User: The target is the bacterial UPF0102 protein A2Z77_06675.

Target sequence: MNRQEVGKLGEKLAQKFLKKRGYRIRETGFRCRHGEIDIIAQKKDCLVFVEVRTKSNLNFGTPEESITQAKKEKLIASALTYTTTHQDLPSLWRIDVVAIELDDKGKTKRIELIENAVEQVSRSDC

Starting minibinder: SLDQQEHAAIFQKLAAYYINGIYENGIRFANDYARKNGLKLASSREELREFILRFADRHGFKETAAYRLFMRQ

Predicted structure:
Amino acid sequence: MNRQEVGKLGEKLAQKFLKKRGYRIRETGFRCRHGEIDIIAQKKDCLVFVEVRTKSNLNFGTPEESITQAKKEKLIASALTYTTTHQDLPSLWRIDVVAIELDDKGKTKRIELIENAVEQVSRSDC
Amino acid sequence: SLDQQEHAAIFQKLAAYYINGIYENGIRFANDYARKNGLKLASSREELREFILRFADRHGFKETAAYRLFMRQ
Repeated sequence: MNRQEVGKLGEKLAQKFLKKRGYRIRETGFRCRHGEIDIIAQKKDCLVFVEVRTKSNLNFGTPEESITQAKKEKLIASALTYTTTHQDLPSLWRIDVVAIELDDKGKTKRIELIENAVEQVSRSDC
Repeated sequence: SLDQQEHAAIFQKLAAYYINGIYENGIRFANDYARKNGLKLASSREELREFILRFADRHGFKETAAYRLFMRQ
């Protein structure tokens, strides 16, 4: 599979994984001038912005490796922007990471959920 | 506590309006809070910025990513 196909598969797998864990998908592929958010979901009274990281080769690092400060800031700015363009949102939100490792045939080796992976306010209540 | 959660949500909304240049909405939102709490109203971009600075200082949000993003505007 090419890189675009790997990314699309990863996002599909993440959505299925999240639905099984009580997340309701609100939107995918949100873009704004500050960046992009792969999945926007809700779990109970919490709005959850999800970054999906998919790797198909261990030599390129693990999908759960630390997100750079620059990427964290883009995610936070994009999440904040979403809250200004939508109404009737939960007042609390967080950023989660779904880390997916595929084998060379595109089969899932593992999926891990890292809740509250990016702290934007000193306490997360979700 | 509920007070801190409420103030965090207010701060996030203020920062989001300012970061996105939506100053009219930011001012209206800030003034709703100001009227309820006996604070000076904001009537300009500069006064909104000062409101957000004071809000962040008073309620403890100066060491957050949202504050850093706001400050760079």

All structures and outcomes here are computed predictions, not measurements. What do the binder mutations Ala16→Lys and Leu69→Lys do?

Expert: This candidate is predicted to bind far worse. Originally, binder Ala16 in helix 1 rests on target Leu80, and binder Leu69 in helix 4 on target Ile76 and Ala77. No reliable pose emerges with the lysines, plausibly because long, charged side chains suit these nonpolar surfaces poorly.

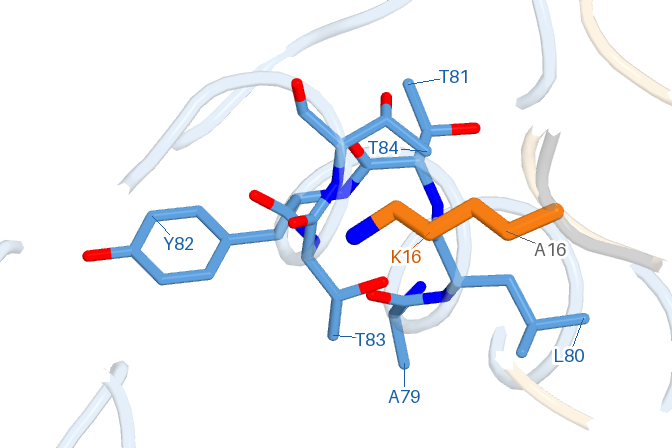
Ala16→Lys, overlaid on the earlier pose near target Leu80 and Thr84, with the old side chain gray, the new one orange and target residues blue. In every panel, a dashed line is a polar contact in that particular model; a bond that most other predictions lack is treated as absent in the text.

User: What about Gln5→Lys?

Expert: Predicted binding is essentially unchanged, so the mutation is not kept. The helix 1 glutamine only grazes target Leu92 and Asp125. Lysine merely brushes that aspartate, apparently gaining little from the opposite charge.

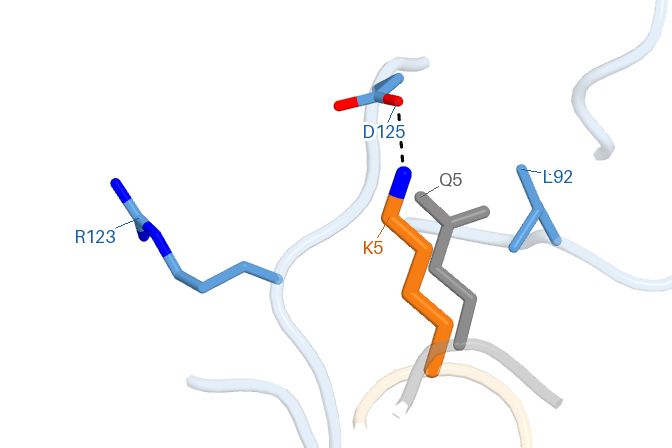
Gln5→Lys near target Leu92, Arg123 and Asp125.

User: And Ala66→Met with Leu69→Ser?

Expert: The candidate is predicted to bind far worse, with no dependable pose. Binder Ala66 in helix 4 originally skims target Leu80 and Gln120. The small, polar serine might fail to cover target Ile76 and Ala77, though its effect cannot be separated from methionine's.

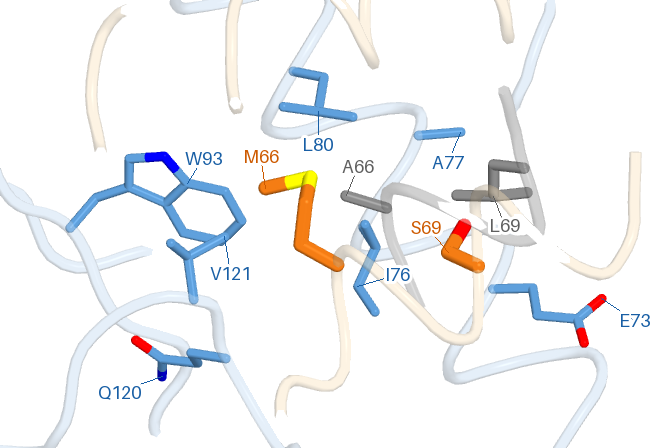
Ala66→Met and Leu69→Ser near target Ile76, Ala77, Leu80 and Gln120.

User: How do Gln4→Asp and Asn20→Leu fare?

Expert: Worse binding is predicted, and the pose is uncertain. In helix 1 of the parent sequence, Gln4 lies against target Arg123, while Asn20 hydrogen-bonds to target His34 and Thr81 and has a backbone hydrogen bond with target Arg33. Leucine's side chain cannot form hydrogen bonds, which may contribute.

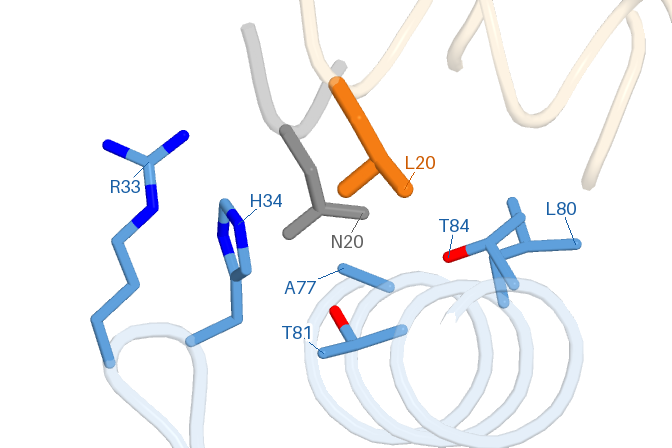
Asn20→Leu near target Arg33, His34 and Thr81.

User: What about Gln12→Ala with Arg72→Tyr?

Expert: Predicted binding is far worse, and the model cannot place the binder reliably. Gln12 in helix 1 originally hydrogen-bonds to target Trp93 and touches target Val121, while Arg72 in helix 4 forms a salt bridge with target Glu73. Losing either the amide or the positive charge could matter.

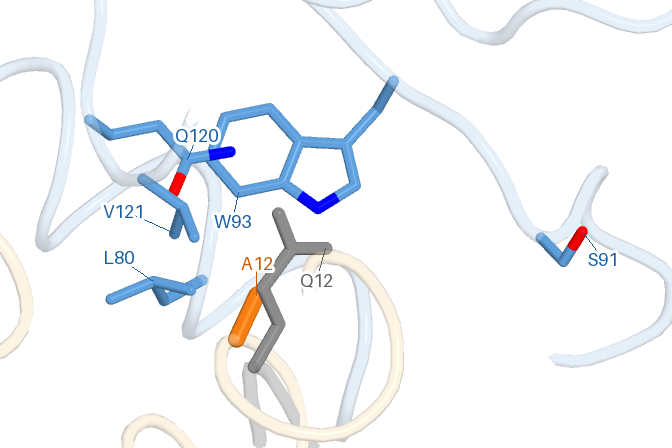
Gln12→Ala near target Trp93 and Val121.

User: What happens with Gln4→His and Leu69→Ala?

Expert: This candidate is predicted to bind worse. Histidine leaves target Arg123 and only brushes Ser122, while alanine meets target Glu73 instead of Ile76 and Ala77. New contacts, from binder Ile19 to target His34 and binder Ala66 to target Gln120, apparently do not repay the lost packing.

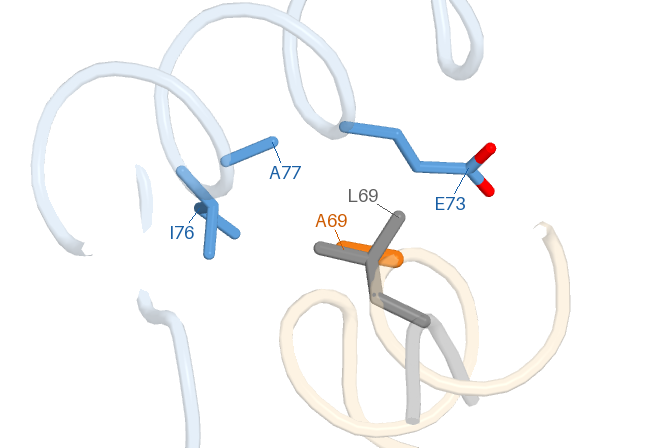
Leu69→Ala near target Glu73, Ile76 and Ala77.

User: And Ala16→Gly with Ile22→Leu?

Expert: This candidate is predicted to bind far better and becomes the parent sequence. Glycine only skims target Leu80, where alanine sat, and binder Gln12 now reaches that leucine. Binder loop position 22 trades a faint touch on target Thr84 for one on Thr85. Removing alanine's methyl group may let helix 1 settle closer, but neither mutation is tested alone.

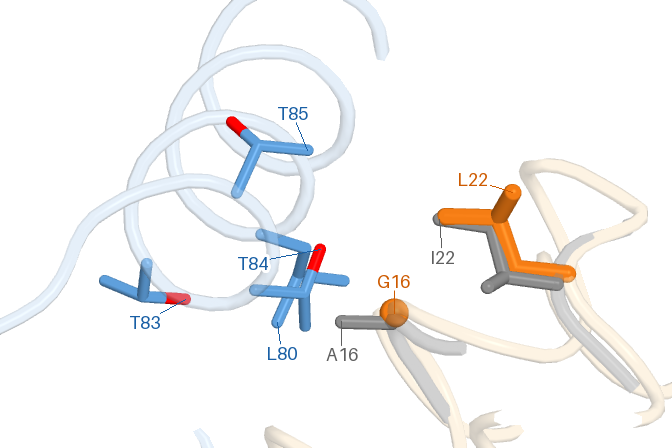
Ala16→Gly and Ile22→Leu near target Leu80, Thr84 and Thr85.

User: What do Tyr17→Gln and Phe61→Val do?

Expert: They make predicted binding far worse. Glutamine in helix 1 keeps tyrosine's contact with target Thr84, but valine in the loop loses phenylalanine's hold on target Val121. Binder Gln12 and Thr64 also leave that residue, and binder Ile19 leaves target Ala77, suggesting a wider loosening.

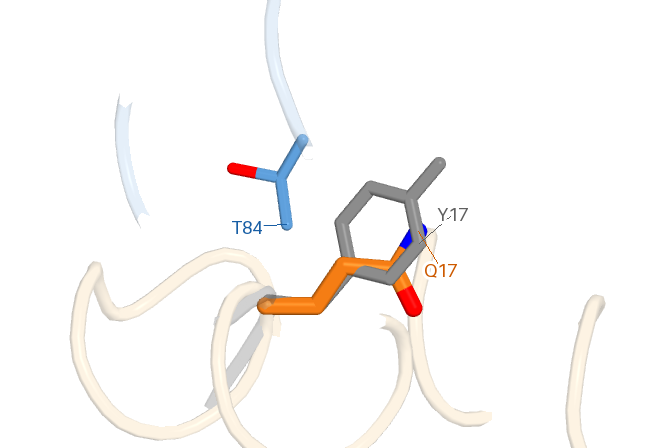
Tyr17→Gln beside target Thr84.

User: How about Phe11→Met, Thr64→Lys and Leu69→Phe?

Expert: The candidate is predicted to bind worse. Position 11 in helix 1 loses its light touch on target Val121, while loop position 64 still lies against it. Phe69 meets target Glu73 and Ala77 but misses Ile76, so the ring may fit less well than leucine. Target His34 also swaps a hydrogen bond with binder Asn20 for one with binder Ile19's backbone.

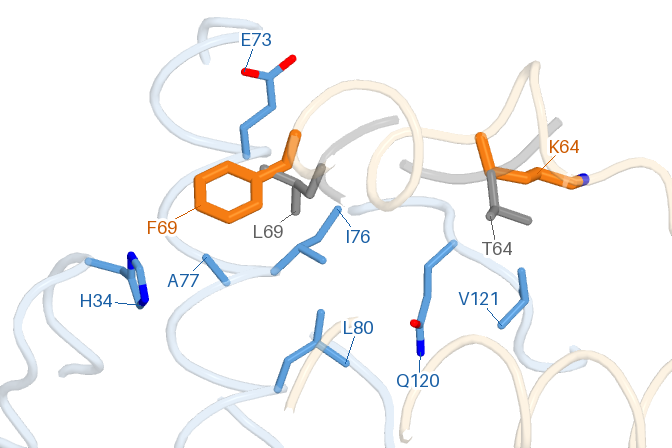
Leu69→Phe and Thr64→Lys near target Glu73, Ile76, Ala77 and Val121.

User: What about Ala9→Asn, Gln12→Tyr and Ala66→Ile?

Expert: Better binding is predicted, and all three enter the parent sequence. Ile66 sits against target Ile76, Leu80 and Val121, which alanine hardly reached. Tyr12 gives up the hydrogen bond to target Trp93 but still covers Leu80, Trp93 and Val121. Asn9 in helix 1 has less contact with target Ser91, while binder Ala8 and Ile19 gain contacts with target Val121 and His34, respectively. Fuller coverage of the nonpolar patch is a plausible explanation.

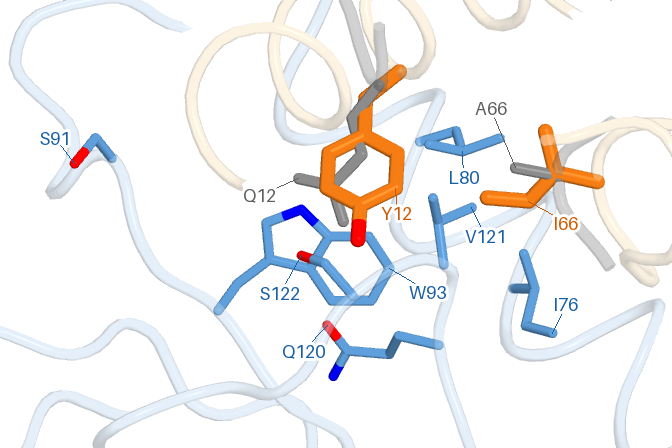
Gln12→Tyr and Ala66→Ile near target Ile76, Leu80, Trp93 and Val121.

User: And Gln5→Tyr, Lys13→Thr and Ile19→Trp?

Expert: This candidate is predicted to bind far worse. Ile19 in helix 1 nestles against target His34, Ala77 and Leu80, with backbone hydrogen bonds to target Arg33 and His34. Tryptophan keeps only the His34 packing, perhaps because it is too bulky. Position 5 shifts from target Leu92 to Ser122 and Arg123, and position 13 loses faint contacts with target Thr83 and Thr84. New hydrogen bonds to target Glu119 apparently do not compensate.

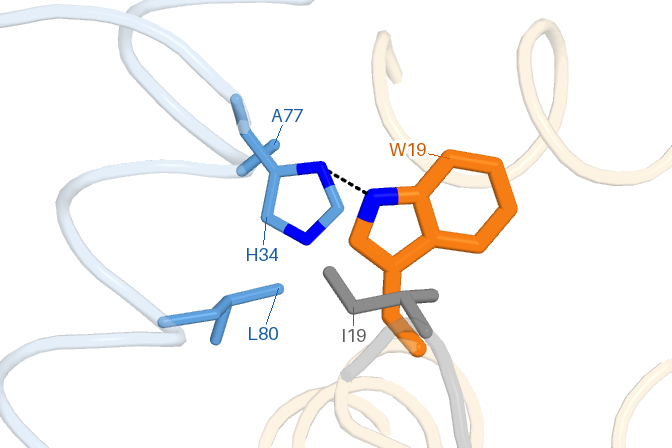
Ile19→Trp near target His34, Ala77 and Leu80.

User: What does Gly16→Asp do?

Expert: Predicted binding becomes far worse, with no trustworthy pose. Glycine just skims target Leu80 and Thr84, so there is probably little room for a side chain, especially a charged one.

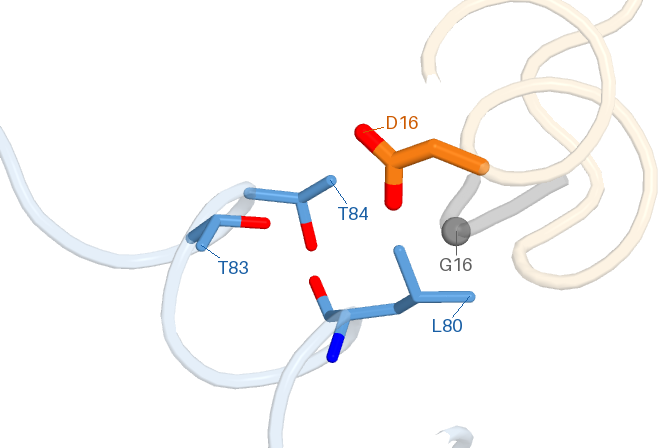
Gly16→Asp near target Leu80, Thr83 and Thr84.

User: How about Ala15→Leu?

Expert: This candidate is predicted to bind better and becomes the parent sequence. Alanine in helix 1 scarcely reaches target Leu80, whereas leucine rests against it. The added hydrophobic contact seems to outweigh binder Ala8 losing touch with target Val121.

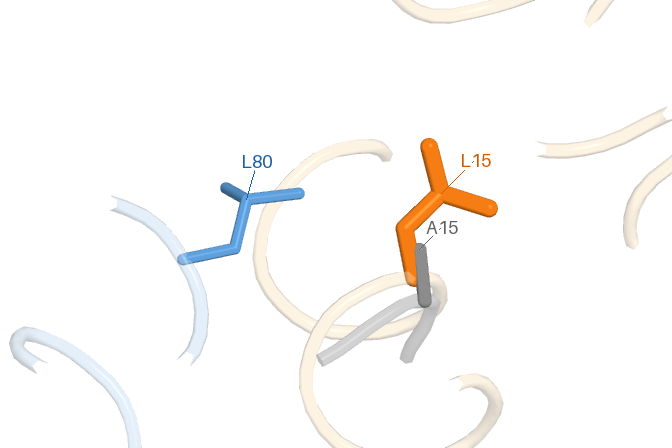
Ala15→Leu beside target Leu80.

User: And Asn20→Leu on its own?

Expert: It is predicted to bind worse. Leucine lies against target Thr81 and Thr84 but forfeits asparagine's hydrogen bonds to target His34 and Thr81. Binder Leu15, Ile19 and Ile66 also lose packing, suggesting that those bonds help seat the binder.

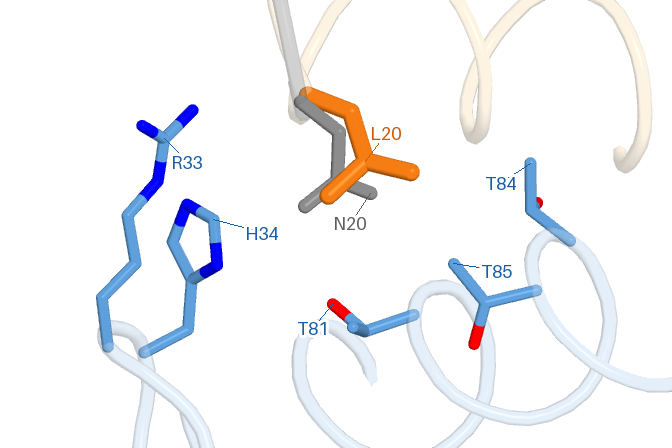
Asn20→Leu near target His34, Thr81 and Thr84.

User: What happens with Ile66→Met and Arg68→Ser?

Expert: Predicted binding stays about level, and neither is kept. Methionine retains target Ile76 and Val121 and exchanges Leu80 for Trp93, apparently a comparable nonpolar fit. Position 68 in helix 4 only grazes target Gln69 and Glu73 with either side chain.

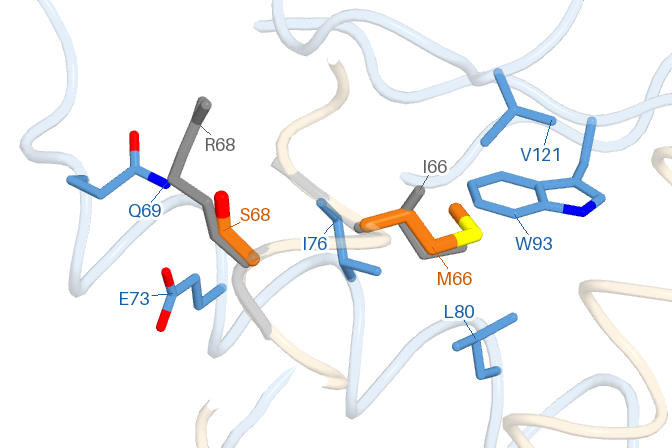
Ile66→Met and Arg68→Ser near target Glu73, Ile76, Trp93 and Val121.

User: What about Asn20→Asp with Phe61→Val?

Expert: Far worse binding is predicted. Aspartate keeps the hydrogen bonds to target His34 and Thr81, and valine still meets target Val121, so the local contacts do not explain the drop. Elsewhere, binder Tyr17 leaves target Thr84, binder Ile66 leaves target Val121, and binder Ile19 loses its backbone bond to target His34.

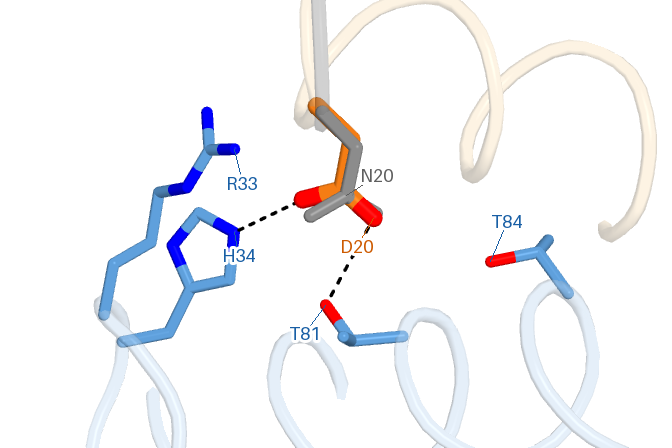
Asn20→Asp near target His34 and Thr81.

User: How do Tyr12→Gln, Gly16→Ser and Leu22→Ser fare?

Expert: The candidate is predicted to bind far worse. Gln12 regains its hydrogen bond to target Trp93, and Ser16 bonds to target Thr84 and the Leu80 backbone. However, Ser22 loses a faint contact with target Thr84, binder Phe11 leaves target Val121, and binder Ile19 loses target Leu80 and its backbone bond to His34. The extra hydrogen bonds may come at the cost of overall fit.

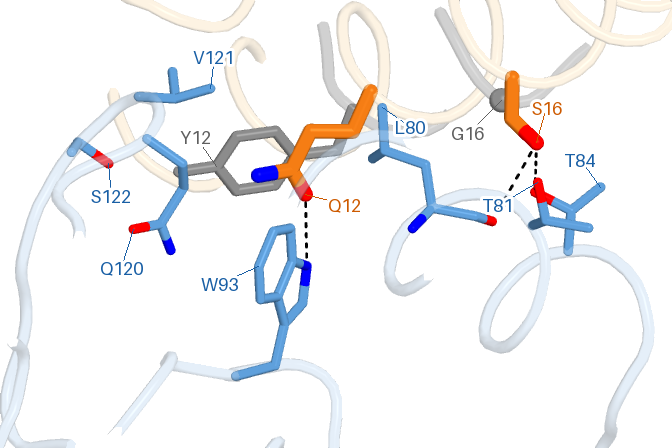
Tyr12→Gln and Gly16→Ser near target Leu80, Thr84 and Trp93.

User: And Gln4→Ser with Tyr12→Ile?

Expert: This one is predicted to bind worse. Isoleucine keeps target Trp93 and Val121 but lacks tyrosine's reach to Leu80 and its hydrogen bond to the Val121 backbone. Binder Gln5, Phe11 and Leu15 also lose contacts. Position 4 gives up only a light touch on target Ser122, so position 12 is the likelier cause.

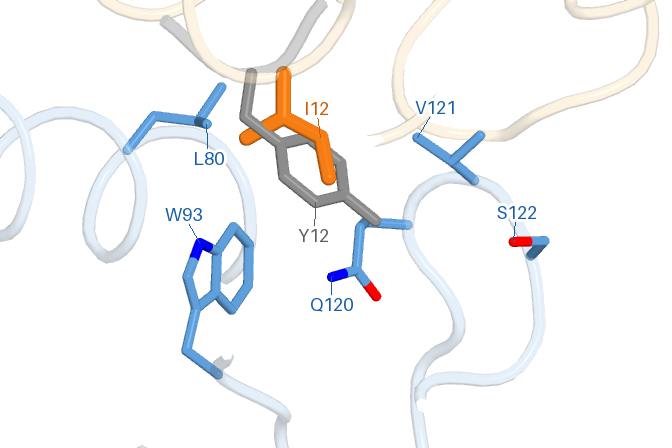
Tyr12→Ile near target Leu80, Trp93 and Val121.

User: Which design is best overall, and what does this target want from a binder?

Expert: The best carries Ala9→Asn, Gln12→Tyr, Ala15→Leu, Ala16→Gly, Ile22→Leu and Ala66→Ile. It is predicted to bind far better than the start, with a confidently modelled interface.

Final sequence: SLDQQEHANIFYKLLGYYINGLYENGIRFANDYARKNGLKLASSREELREFILRFADRHGFKETAIYRLFMRQ

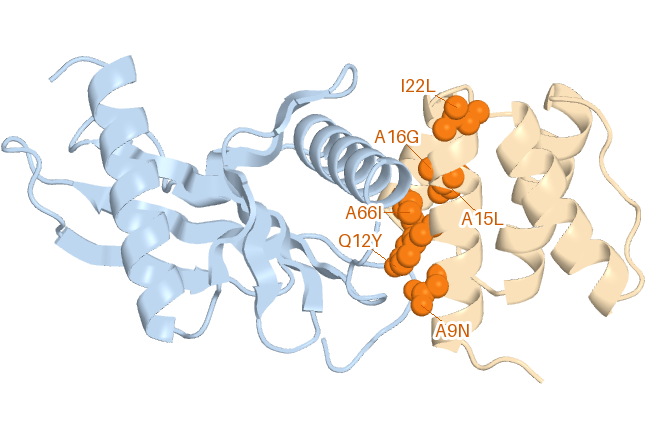
The final complex, with the target pale blue, the binder pale orange and side chains that differ from the start as orange spheres.

The predictions favor covering the target's nonpolar patch of Ile76, Ala77, Leu80, Trp93 and Val121. On the binder, that means tyrosine at 12, leucine at 15 and 69, isoleucine at 19, phenylalanine at 11 and 61, and isoleucine or methionine at 66, with glycine at 16 where space seems tight. Around the patch, they favor binder Tyr17 against target Thr84, binder Asn20 hydrogen-bonding to target His34 and Thr81, and binder Arg72 pairing with target Glu73.

They disfavor aspartate at binder position 16 and leucine at 20, each tested alone. Lysine or serine at 16, tryptophan at 19, valine at 61 and every replacement tried for Leu69 also look unfavorable, though that evidence comes only from combined mutations.